Researcher: The target is a bacterial zinc ribbon domain-containing protein: MEGKVLCESCGMPIAGGKYCQYCVDEKGNLQTFEERFERMVQWVFGKEPSTPRAEVERRTRARMQTLPAWKEHPKLKAK

The starting antibody Fv, numbered sequentially along each chain, is: VH: QVQLVQSGAEVKKPGASVKVSCKAFHYTFTYYDIHWVRQAPGQGLEWVGWIEPGTGKTNYAQKFQGRVTMTRDTSISTAYMELSRLRSDDTAVYYCARASDETGVLDIWGQGTMVTVSS VL: DIQMTQSPSSVSASVGDRVTIACRASESIKKYLNWYQQRPGKAPQLLIYAANRLQSGVPSRFSGSGSGTDFTLTINSLQPEDFATYYCQQGDNWRFTFGGGTKLEIK

The predicted pose of the binder on its target:
């Protein structure tokens, strides 16, 4: 039942809608690019504590470029 | 309904090993990490570690490093935790739970597996 | 690893009371603090995530607050089904740690 669609911000499976409950604030507004970016960087560091930060950031930007909510964001288009 | 179903209770002697299984139902097994958490009788919750089912990557609490091994079989959506060189203070209920990568939330828990270590 | 300190370890209260449980992290965990309820003989269940967000199906008498290192769980107008043990847990990094628990007993 779970996983009908993917969260457009983080790619996690959700029952419906654009964003999972974890990517929005209490009012349903999407979190900022900076908050999402830092959380994703933290995900990689939590699993790969020895990987250089510059590499982690590069991989995180590449991942965000695949996500509908972020792929057109100005901070990703400077590449 | 999304659920995790664990293997049945185990009684072991000190020095033995135990392997507990955790089967996932009604969600895509590889989208979530599986965490193992134990609870000794009358005590609090103690994190044991996690496995990332898609890659098999693991991370263990320092206390269990060298004695615990977490594995999975994605073809049957099942995670495993094996604890070796058992001692009496390993007596506990062992839970599996899935975690969202976003918030570190354990949103679905297995029913628990009692492991009793006694001579 | 991040240490989680929970207080009190137990509390006695009556139906209708307001109860507050505290949780402190040894370093900032930002908003990534979760609360679980565990009834006797049952697995823990998610109650609150991201410090103050109620999980679906959780009654509004439960609320969470705090950020950084200091967090609270508040139960307004305590009901008979709320007598359980409550745990905080940090999800800031993926090496999760739990508070010691707070047992809520009927007076």
């Amino acid at each position: 039942m779970e996983g009908k669609v993917l969260c457009e911000s983080c790619g996690m499976p959700i029952a419906g809608g654009k964003y999972c409950q974890y990517c929005v604030d209490e009012k349903g507004n999407l979190q900022t690019f900076e908050e999402r970016f830092e959380r994703m960087v933290q995900w990689v560091f939590g699993k790969e504590p020895s990987t250089p930060r510059a590499e982690v950031e590069r991989r995180t930007r590449a991942r965000m470029q695949t996500l509908p909510a972020w792929k057109e964001h100005p901070k990703l288009k400077a590449k | 309904q999304v659920q995790l179903v664990q293997s049945g209770a185990e009684v072991k002697k000190p020095g033995a090993s135990v392997k507990v299984s955790c089967k996932a139902f009604h969600y895509t097994f590889t989208y979530y990490d599986i965490h193992w958490v134990r609870q000794a009788p009358g005590q609090g919750l103690e994190w044991v570690g996690w496995i990332e089912p898609g890659t098999g990557k693991t991370n263990y609490a320092q206390k269990f490093q060298g004695r615990v091994t977490m594995t999975r079989d994605t073809s049957i959506s099942t995670a495993y935790m094996e604890l070796s060189r058992l001692r009496s203070d390993d007596t506990a209920v062992y839970y599996c739970a899935r975690a969202s990568d976003e918030t570190g939330v354990l949103d679905i828990w297995g029913q628990g597996t009692m492991v009793t270590v006694s001579s | 690893d991040i240490q989680m300190t929970q207080s009190p370890s137990s509390v006695s209260a009556s139906v209708g009371d307001r109860v507050t449980i505290a949780c402190r992290a040894s370093e900032s965990i930002k908003k990534y603090l979760n609360w679980y309820q565990q009834r006797p003989g049952k697995a823990p269940q998610l109650l609150i995530y991201a410090a103050n967000r109620l999980q679906s199906g959780v009654p509004s008498r439960f609320s969470g607050s705090g950020s950084g290192t200091d967090f609270t769980l508040t139960i307004n107008s305590l009901q008979p089904e709320d007598f359980a043990t409550y745990y905080c847990q940090q999800g800031d990094n993926w090496r999760f740690t739990f508070g010691g628990g707070t047992k809520l007993e009927i007076k």

Modeller: Every structure and outcome here is computed, and none is confirmed by experiment.

Researcher: What does VL K30→T, in CDR-L1, do?

Modeller: Predicted affinity falls, so the starting design stays. The lysine only grazes target Q42, and threonine finds no lasting partner. Next door, VL K31 loses its salt bridge to target E35, while VH E102 comes away from target W43. The cost may therefore be indirect, with a β-branched side chain altering how the loop sits.

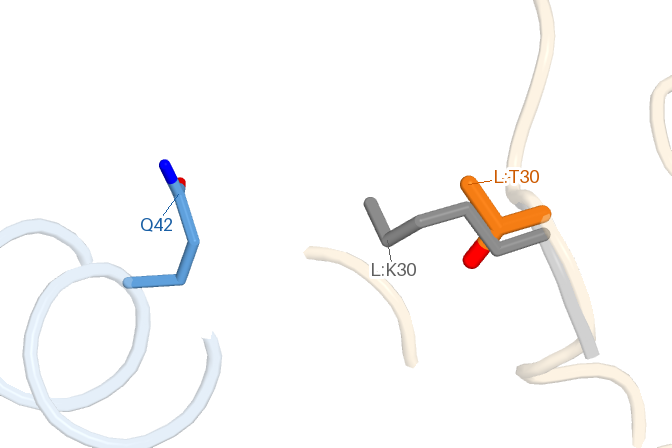
VL K30→T beside target Q42, with the old side chain gray, the new one orange and the target blue. Each close-up shows one of several predicted models, with close polar atoms joined by dashes; the description keeps to bonds found in a majority of the models.

Researcher: And VL N52→H, in CDR-L2?

Modeller: It ranks about the same and is not kept. Histidine turns a marginal contact with target E26 into a hydrogen bond, and VH Y31 reaches target L6. The new bond may do little more than replace bonds to water.

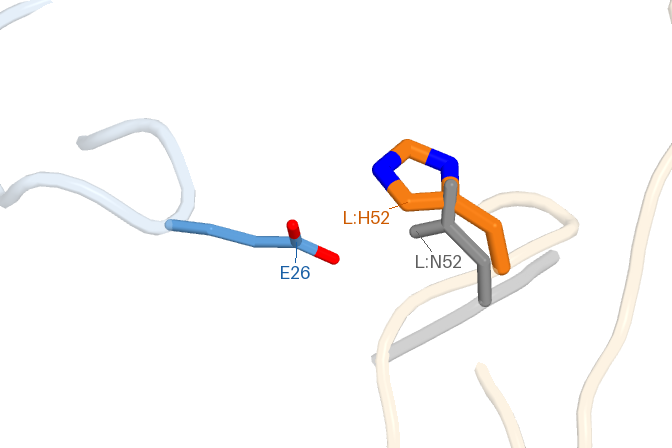
VL N52→H with target E26.

Researcher: How does VL K31→L fare in CDR-L1?

Modeller: It is predicted to weaken binding. Lysine pairs its positive charge with target E35, whereas leucine has no charge to offer and makes no stable contact. VL D92 also loses its backbone hydrogen bond to target R39. A new contact between VL W94 and target G46 apparently cannot compensate.

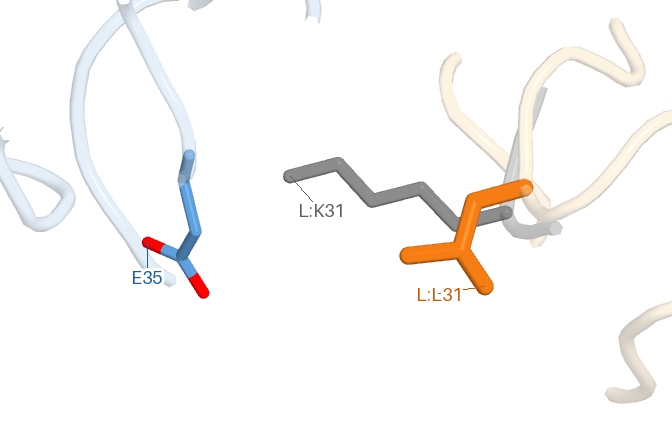
VL K31→L with target E35.

Researcher: What about VH K57→E/VL N93→Y, in CDR-H2 and CDR-L3?

Modeller: This candidate ranks worse than the start. Beforehand, VH K57 lies at the fringe of target K47 and E48, and VL N93 has no consistent partner. Afterwards the antibody cannot be placed reliably on the target, so the contacts offer no explanation, and neither replacement can be singled out.

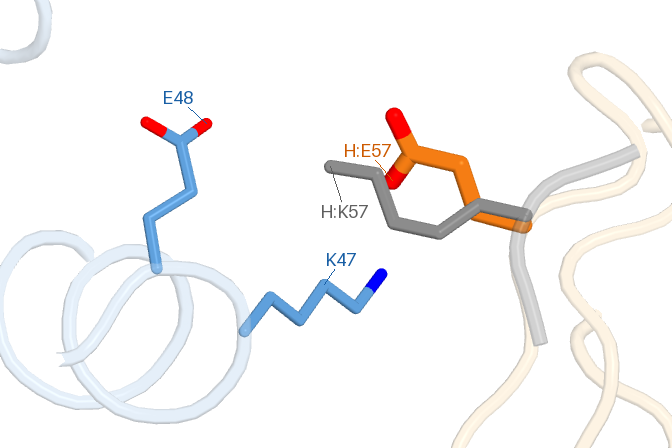
VH K57→E with target K47 and E48.

Researcher: What happens with VH T103→L, in CDR-H3?

Modeller: It is expected to hurt, and threonine stays. Both side chains rest against target Y22, and the leucine version adds a backbone hydrogen bond to target R39. Those contacts don't account for the decline.

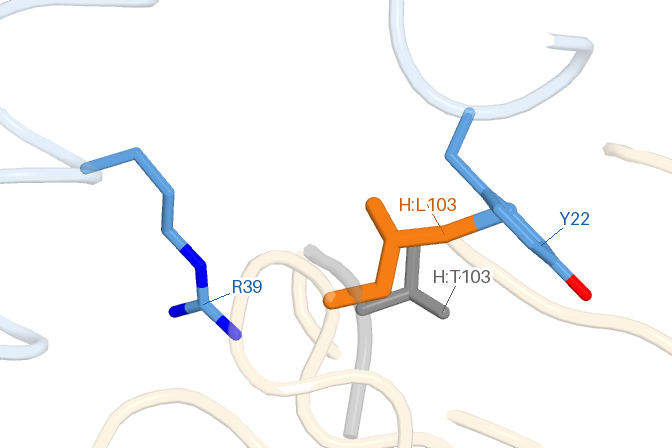
VH T103→L with target Y22 and R39.

Researcher: And VL K31→Y, back in CDR-L1?

Modeller: That is expected to be a weaker binder than the start. Its placement on the target is too uncertain to describe new contacts. Tyrosine, like leucine, cannot reproduce the salt bridge to target E35, which suggests that the positive charge matters here.

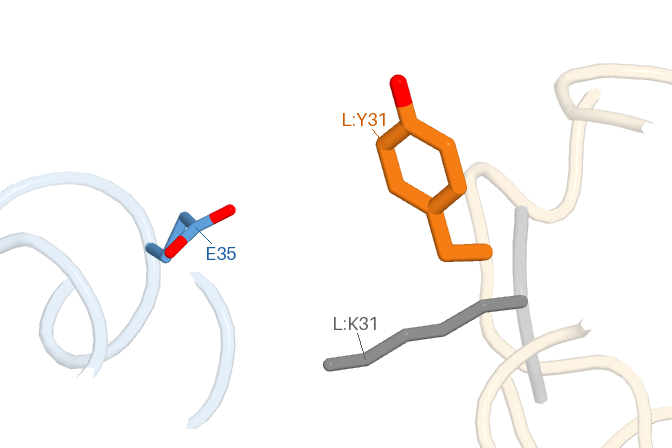
VL K31→Y with target E35.

Researcher: How about VH E102→W, in CDR-H3?

Modeller: Predicted affinity rises sharply, making this the best design so far. Glutamate forms a salt bridge with target R36, touches W43 and hydrogen-bonds to R39 through its backbone. Tryptophan gives up the salt bridge, keeps the backbone bond and nestles among target C10, Y22, C23, R36, R39 and W43. Arginines offer long hydrocarbon stems and flat charged ends, both good partners for an aromatic ring. Filling this pocket seems to be worth much more than pairing with one of its charges.

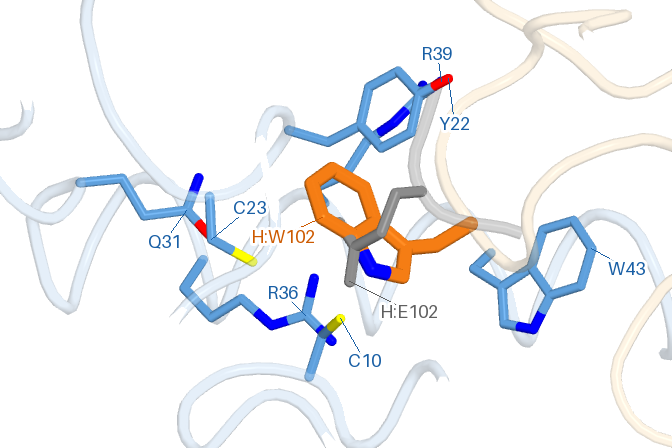
VH E102→W with target C10, Y22, C23, Q31, R36, R39 and W43.

Researcher: With that carried forward, what does VL K30→Q do in CDR-L1?

Modeller: Predicted affinity is essentially unchanged, and lysine stays. Either residue just brushes target Q42. VH Y32 stops packing against target M12, and VH E52 against target K47, at no evident cost. Set beside the threonine result, this suggests the position can do without a charge but prefers a long, flexible side chain.

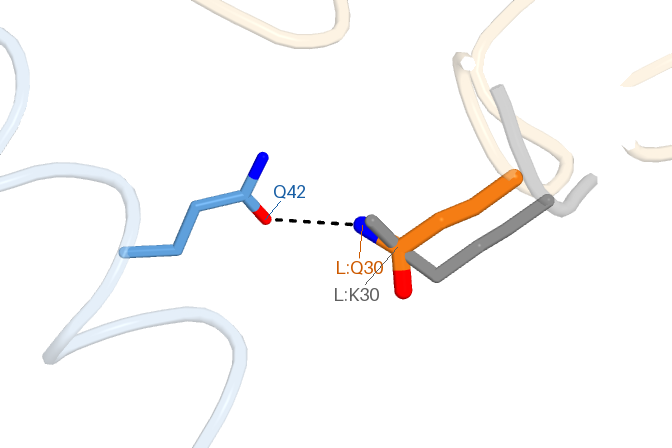
VL K30→Q with target Q42.

Researcher: What about VH D33→R, in CDR-H1?

Modeller: It ranks far worse than the best design so far. Aspartate forms a salt bridge with target K47; arginine instead leans on target W43 and hydrogen-bonds to its backbone. VL D92 gains a salt bridge to target R39 but loses its hydrogen bonds to Q42, and VH W102 trades target C23 for M40. The likely problem is the charge reversal, which turns attraction to the target's lysine into repulsion.

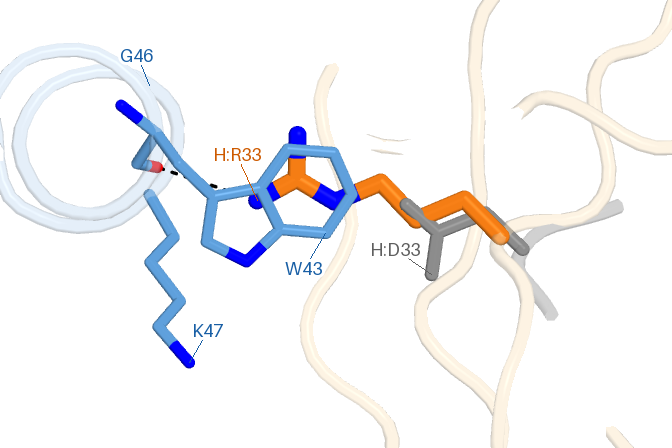
VH D33→R with target W43, G46 and K47.

Researcher: And VL Y32→I, in CDR-L1?

Modeller: It is predicted to weaken binding greatly. Both residues touch target R39, but isoleucine has no flat ring to lay against the arginine. The neighbouring salt bridge from VL K31 to target E35 also disappears, although VL W94 gains a hydrogen bond to the backbone of target G46. Tyrosine may both suit the arginine and help position its own neighbour.

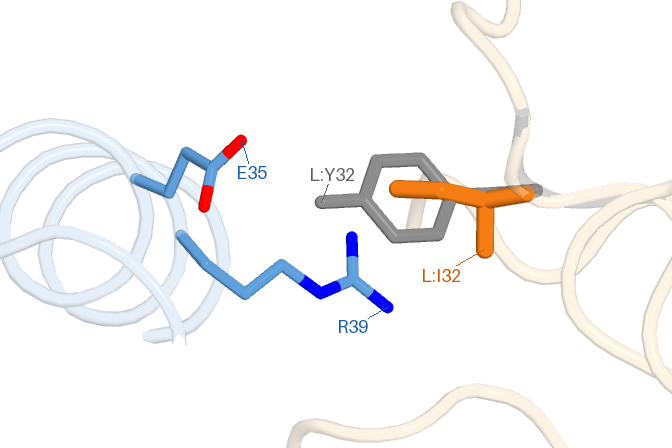
VL Y32→I with target E35 and R39.

Researcher: How does VH W102→D fare in CDR-H3?

Modeller: Predicted affinity falls, so tryptophan stays. Aspartate behaves much like the original glutamate, pairing with target R36 while retaining contact with R39 and W43. It no longer reaches target C10, Y22 or C23. With both acidic residues ranking below tryptophan, broad packing looks like the better use of this position.

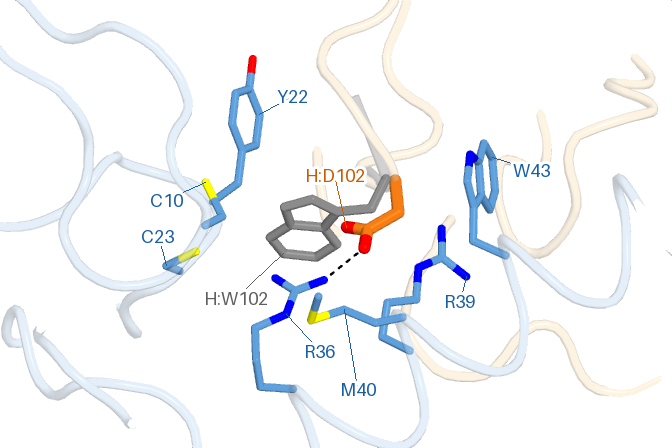
VH W102→D with target C10, Y22, C23, R36, R39, M40 and W43.

Researcher: What comes of VL K31→E/Y32→F, both in CDR-L1?

Modeller: This candidate is expected to be a much weaker binder. Phenylalanine still lies against target R39, but glutamate loses the salt bridge to target E35 and brings a like charge into its vicinity. That fits the other replacements of VL K31, though the missing tyrosine hydroxyl could contribute too; the pair doesn't separate them.

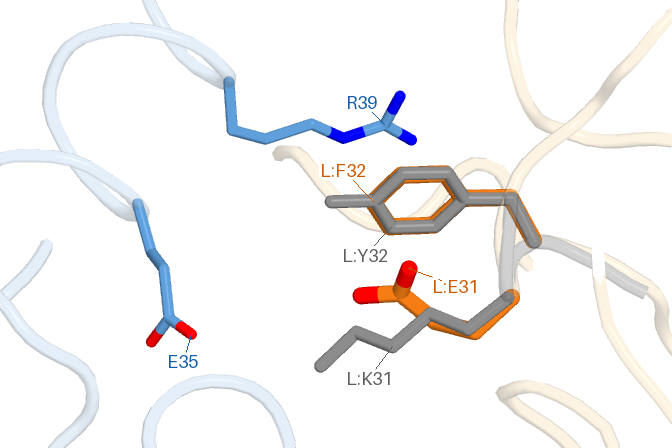
VL K31→E/Y32→F with target E35 and R39.

Researcher: And VH H26→F/VL Y49→R, in CDR-H1 and the VL framework?

Modeller: Together they are expected to hurt badly. VH position 26 stays at the edge of target E2. The new arginine contacts target Q21 and Y22, as the tyrosine does, but VL Q55 loses its hydrogen bond to target Q21. A flexible, charged side chain may fit this neutral patch less well than a ring, although neither replacement is assessed alone.

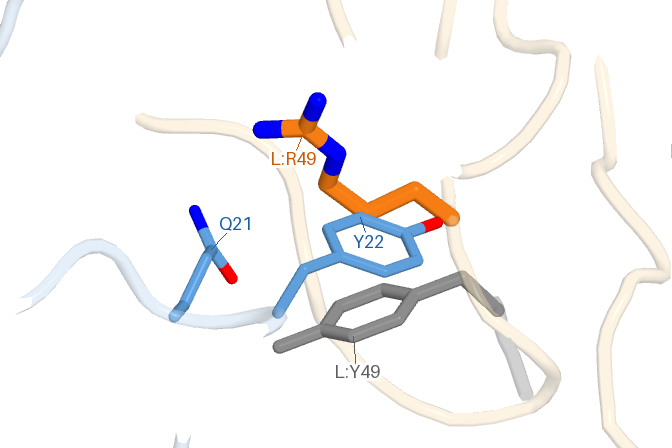
VL Y49→R with target Q21 and Y22.

Researcher: What does VH Y31→N do in CDR-H1?

Modeller: Predicted affinity falls steeply. Tyrosine sits against target P13, a favorable pairing of aromatic and proline rings. With asparagine, the antibody shifts on the target, leaving this residue only a faint contact with target R63, and VL D92 loses its hydrogen bonds to target Q42. The ring may help anchor the orientation of the whole Fv.

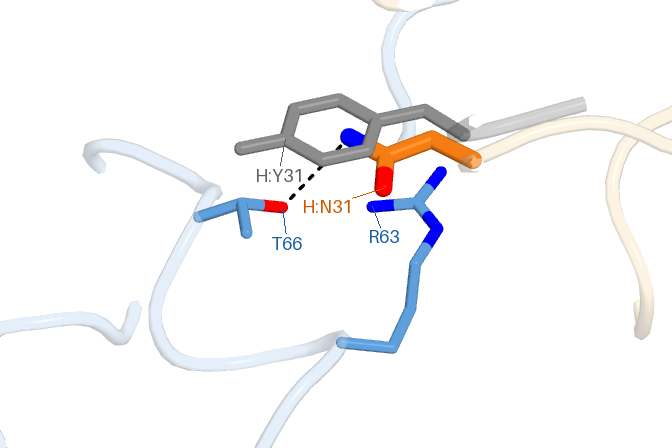
VH Y31→N with target R63 and T66, the old binder superimposed on the new pose.

Researcher: How about VH Y27→F/S100→F, in CDR-H1 and CDR-H3?

Modeller: The pair is predicted to strengthen binding, and both join VH W102 in the best design so far. Serine hardly reaches target M12, whereas VH F100 covers target C10, G11, M12 and P13. VH F27 also settles against target E2, which the tyrosine only skims. Some contacts go, including that of VH Y32 with target M12 and the backbone hydrogen bond from VH T103 to target R39. Covering the largely nonpolar patch plausibly outweighs those losses, but the credit belongs to the pair.

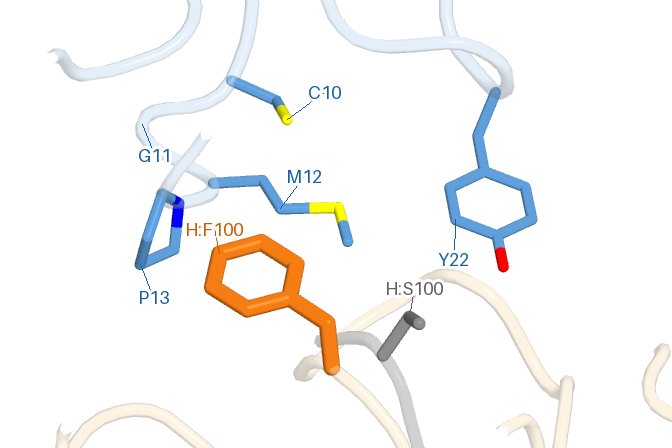
VH S100→F with target C10, G11, M12, P13 and Y22.

Researcher: From there, what about VL W94→T, in CDR-L3?

Modeller: It ranks better and is carried forward. Tryptophan contacts target W43, G46 and K47 and hydrogen-bonds to the G46 backbone. Threonine keeps all of that except the K47 contact, and VH Y32 now packs against target E2. The contacts don't clearly explain the gain; perhaps the smaller residue does the same job with less crowding.

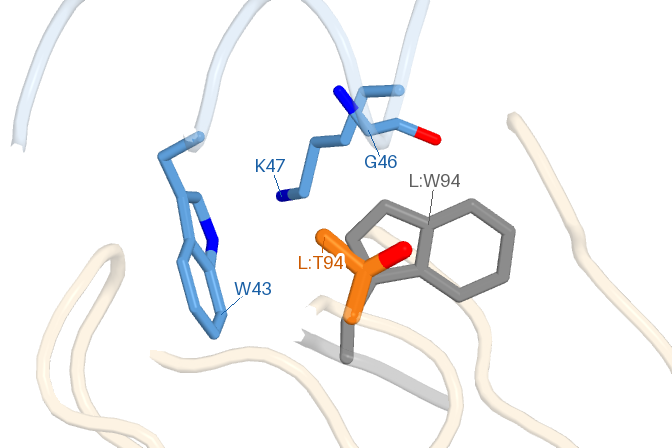
VL W94→T with target W43, G46 and K47.

Researcher: And VH F100→I/VL N93→L, in CDR-H3 and CDR-L3?

Modeller: That candidate ranks far worse, and neither replacement is kept. Isoleucine touches target M12 and Y22 but gives up C10, G11 and P13, while VL position 93 remains peripheral. Around target E2, VH T28 gains hydrogen bonds, but VH V2 and F27 lose their packing and VH Y32 its hydrogen bond. Losing the flat ring is a plausible cause, though the leucine's share is unknown.

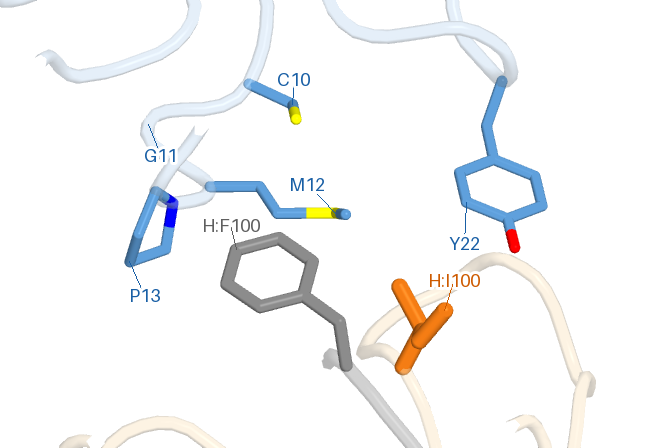
VH F100→I with target C10, G11, M12, P13 and Y22.

Researcher: Which design ranks highest overall?

Modeller: The one carrying VH Y27→F/S100→F/E102→W and VL W94→T. It is expected to be a far stronger binder than the start, and its interface is predicted with confidence. Its sequence is: VH: QVQLVQSGAEVKKPGASVKVSCKAFHFTFTYYDIHWVRQAPGQGLEWVGWIEPGTGKTNYAQKFQGRVTMTRDTSISTAYMELSRLRSDDTAVYYCARAFDWTGVLDIWGQGTMVTVSS VL: DIQMTQSPSSVSASVGDRVTIACRASESIKKYLNWYQQRPGKAPQLLIYAANRLQSGVPSRFSGSGSGTDFTLTINSLQPEDFATYYCQQGDNTRFTFGGGTKLEIK

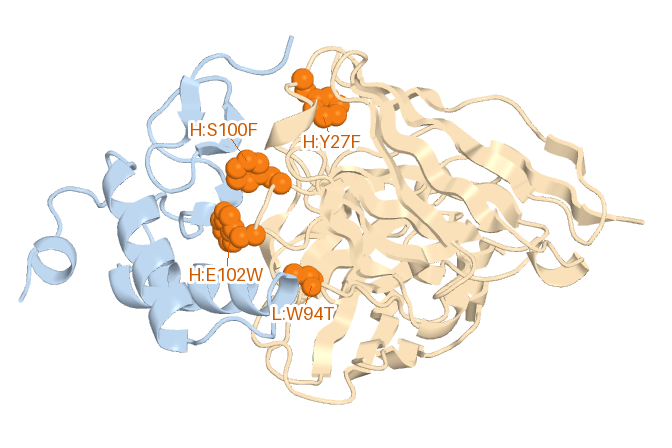
The whole final complex, with the target pale blue, the binder pale orange and side chains that differ from the start as orange spheres.

Researcher: So what does this target want from a binder?

Modeller: The predictions favor large aromatic side chains in CDR-H3. The clearest case is tryptophan at VH 102, in the pocket lined by target C10, Y22, C23, R36, R39 and W43. Phenylalanine at VH 100, across target C10 to P13, is favored in combination with VH F27. Around these, they favor keeping the tyrosines: VH Y31 on target P13, VL Y32 on target R39 and, less certainly, VL Y49 on target Q21 and Y22.

They also favor matched charges, with VH D33 facing target K47 and VL K31 facing target E35. At VL 94, beside target W43 and G46, a small polar threonine ranks above tryptophan.

The changes to avoid, on these predictions, are removing or reversing those charges, exchanging the rings at VH 31, VH 102 or VL 32 for smaller side chains, and placing threonine at VL 30 or leucine at VH 103. An added hydrogen bond or salt bridge is not enough by itself to raise predicted affinity.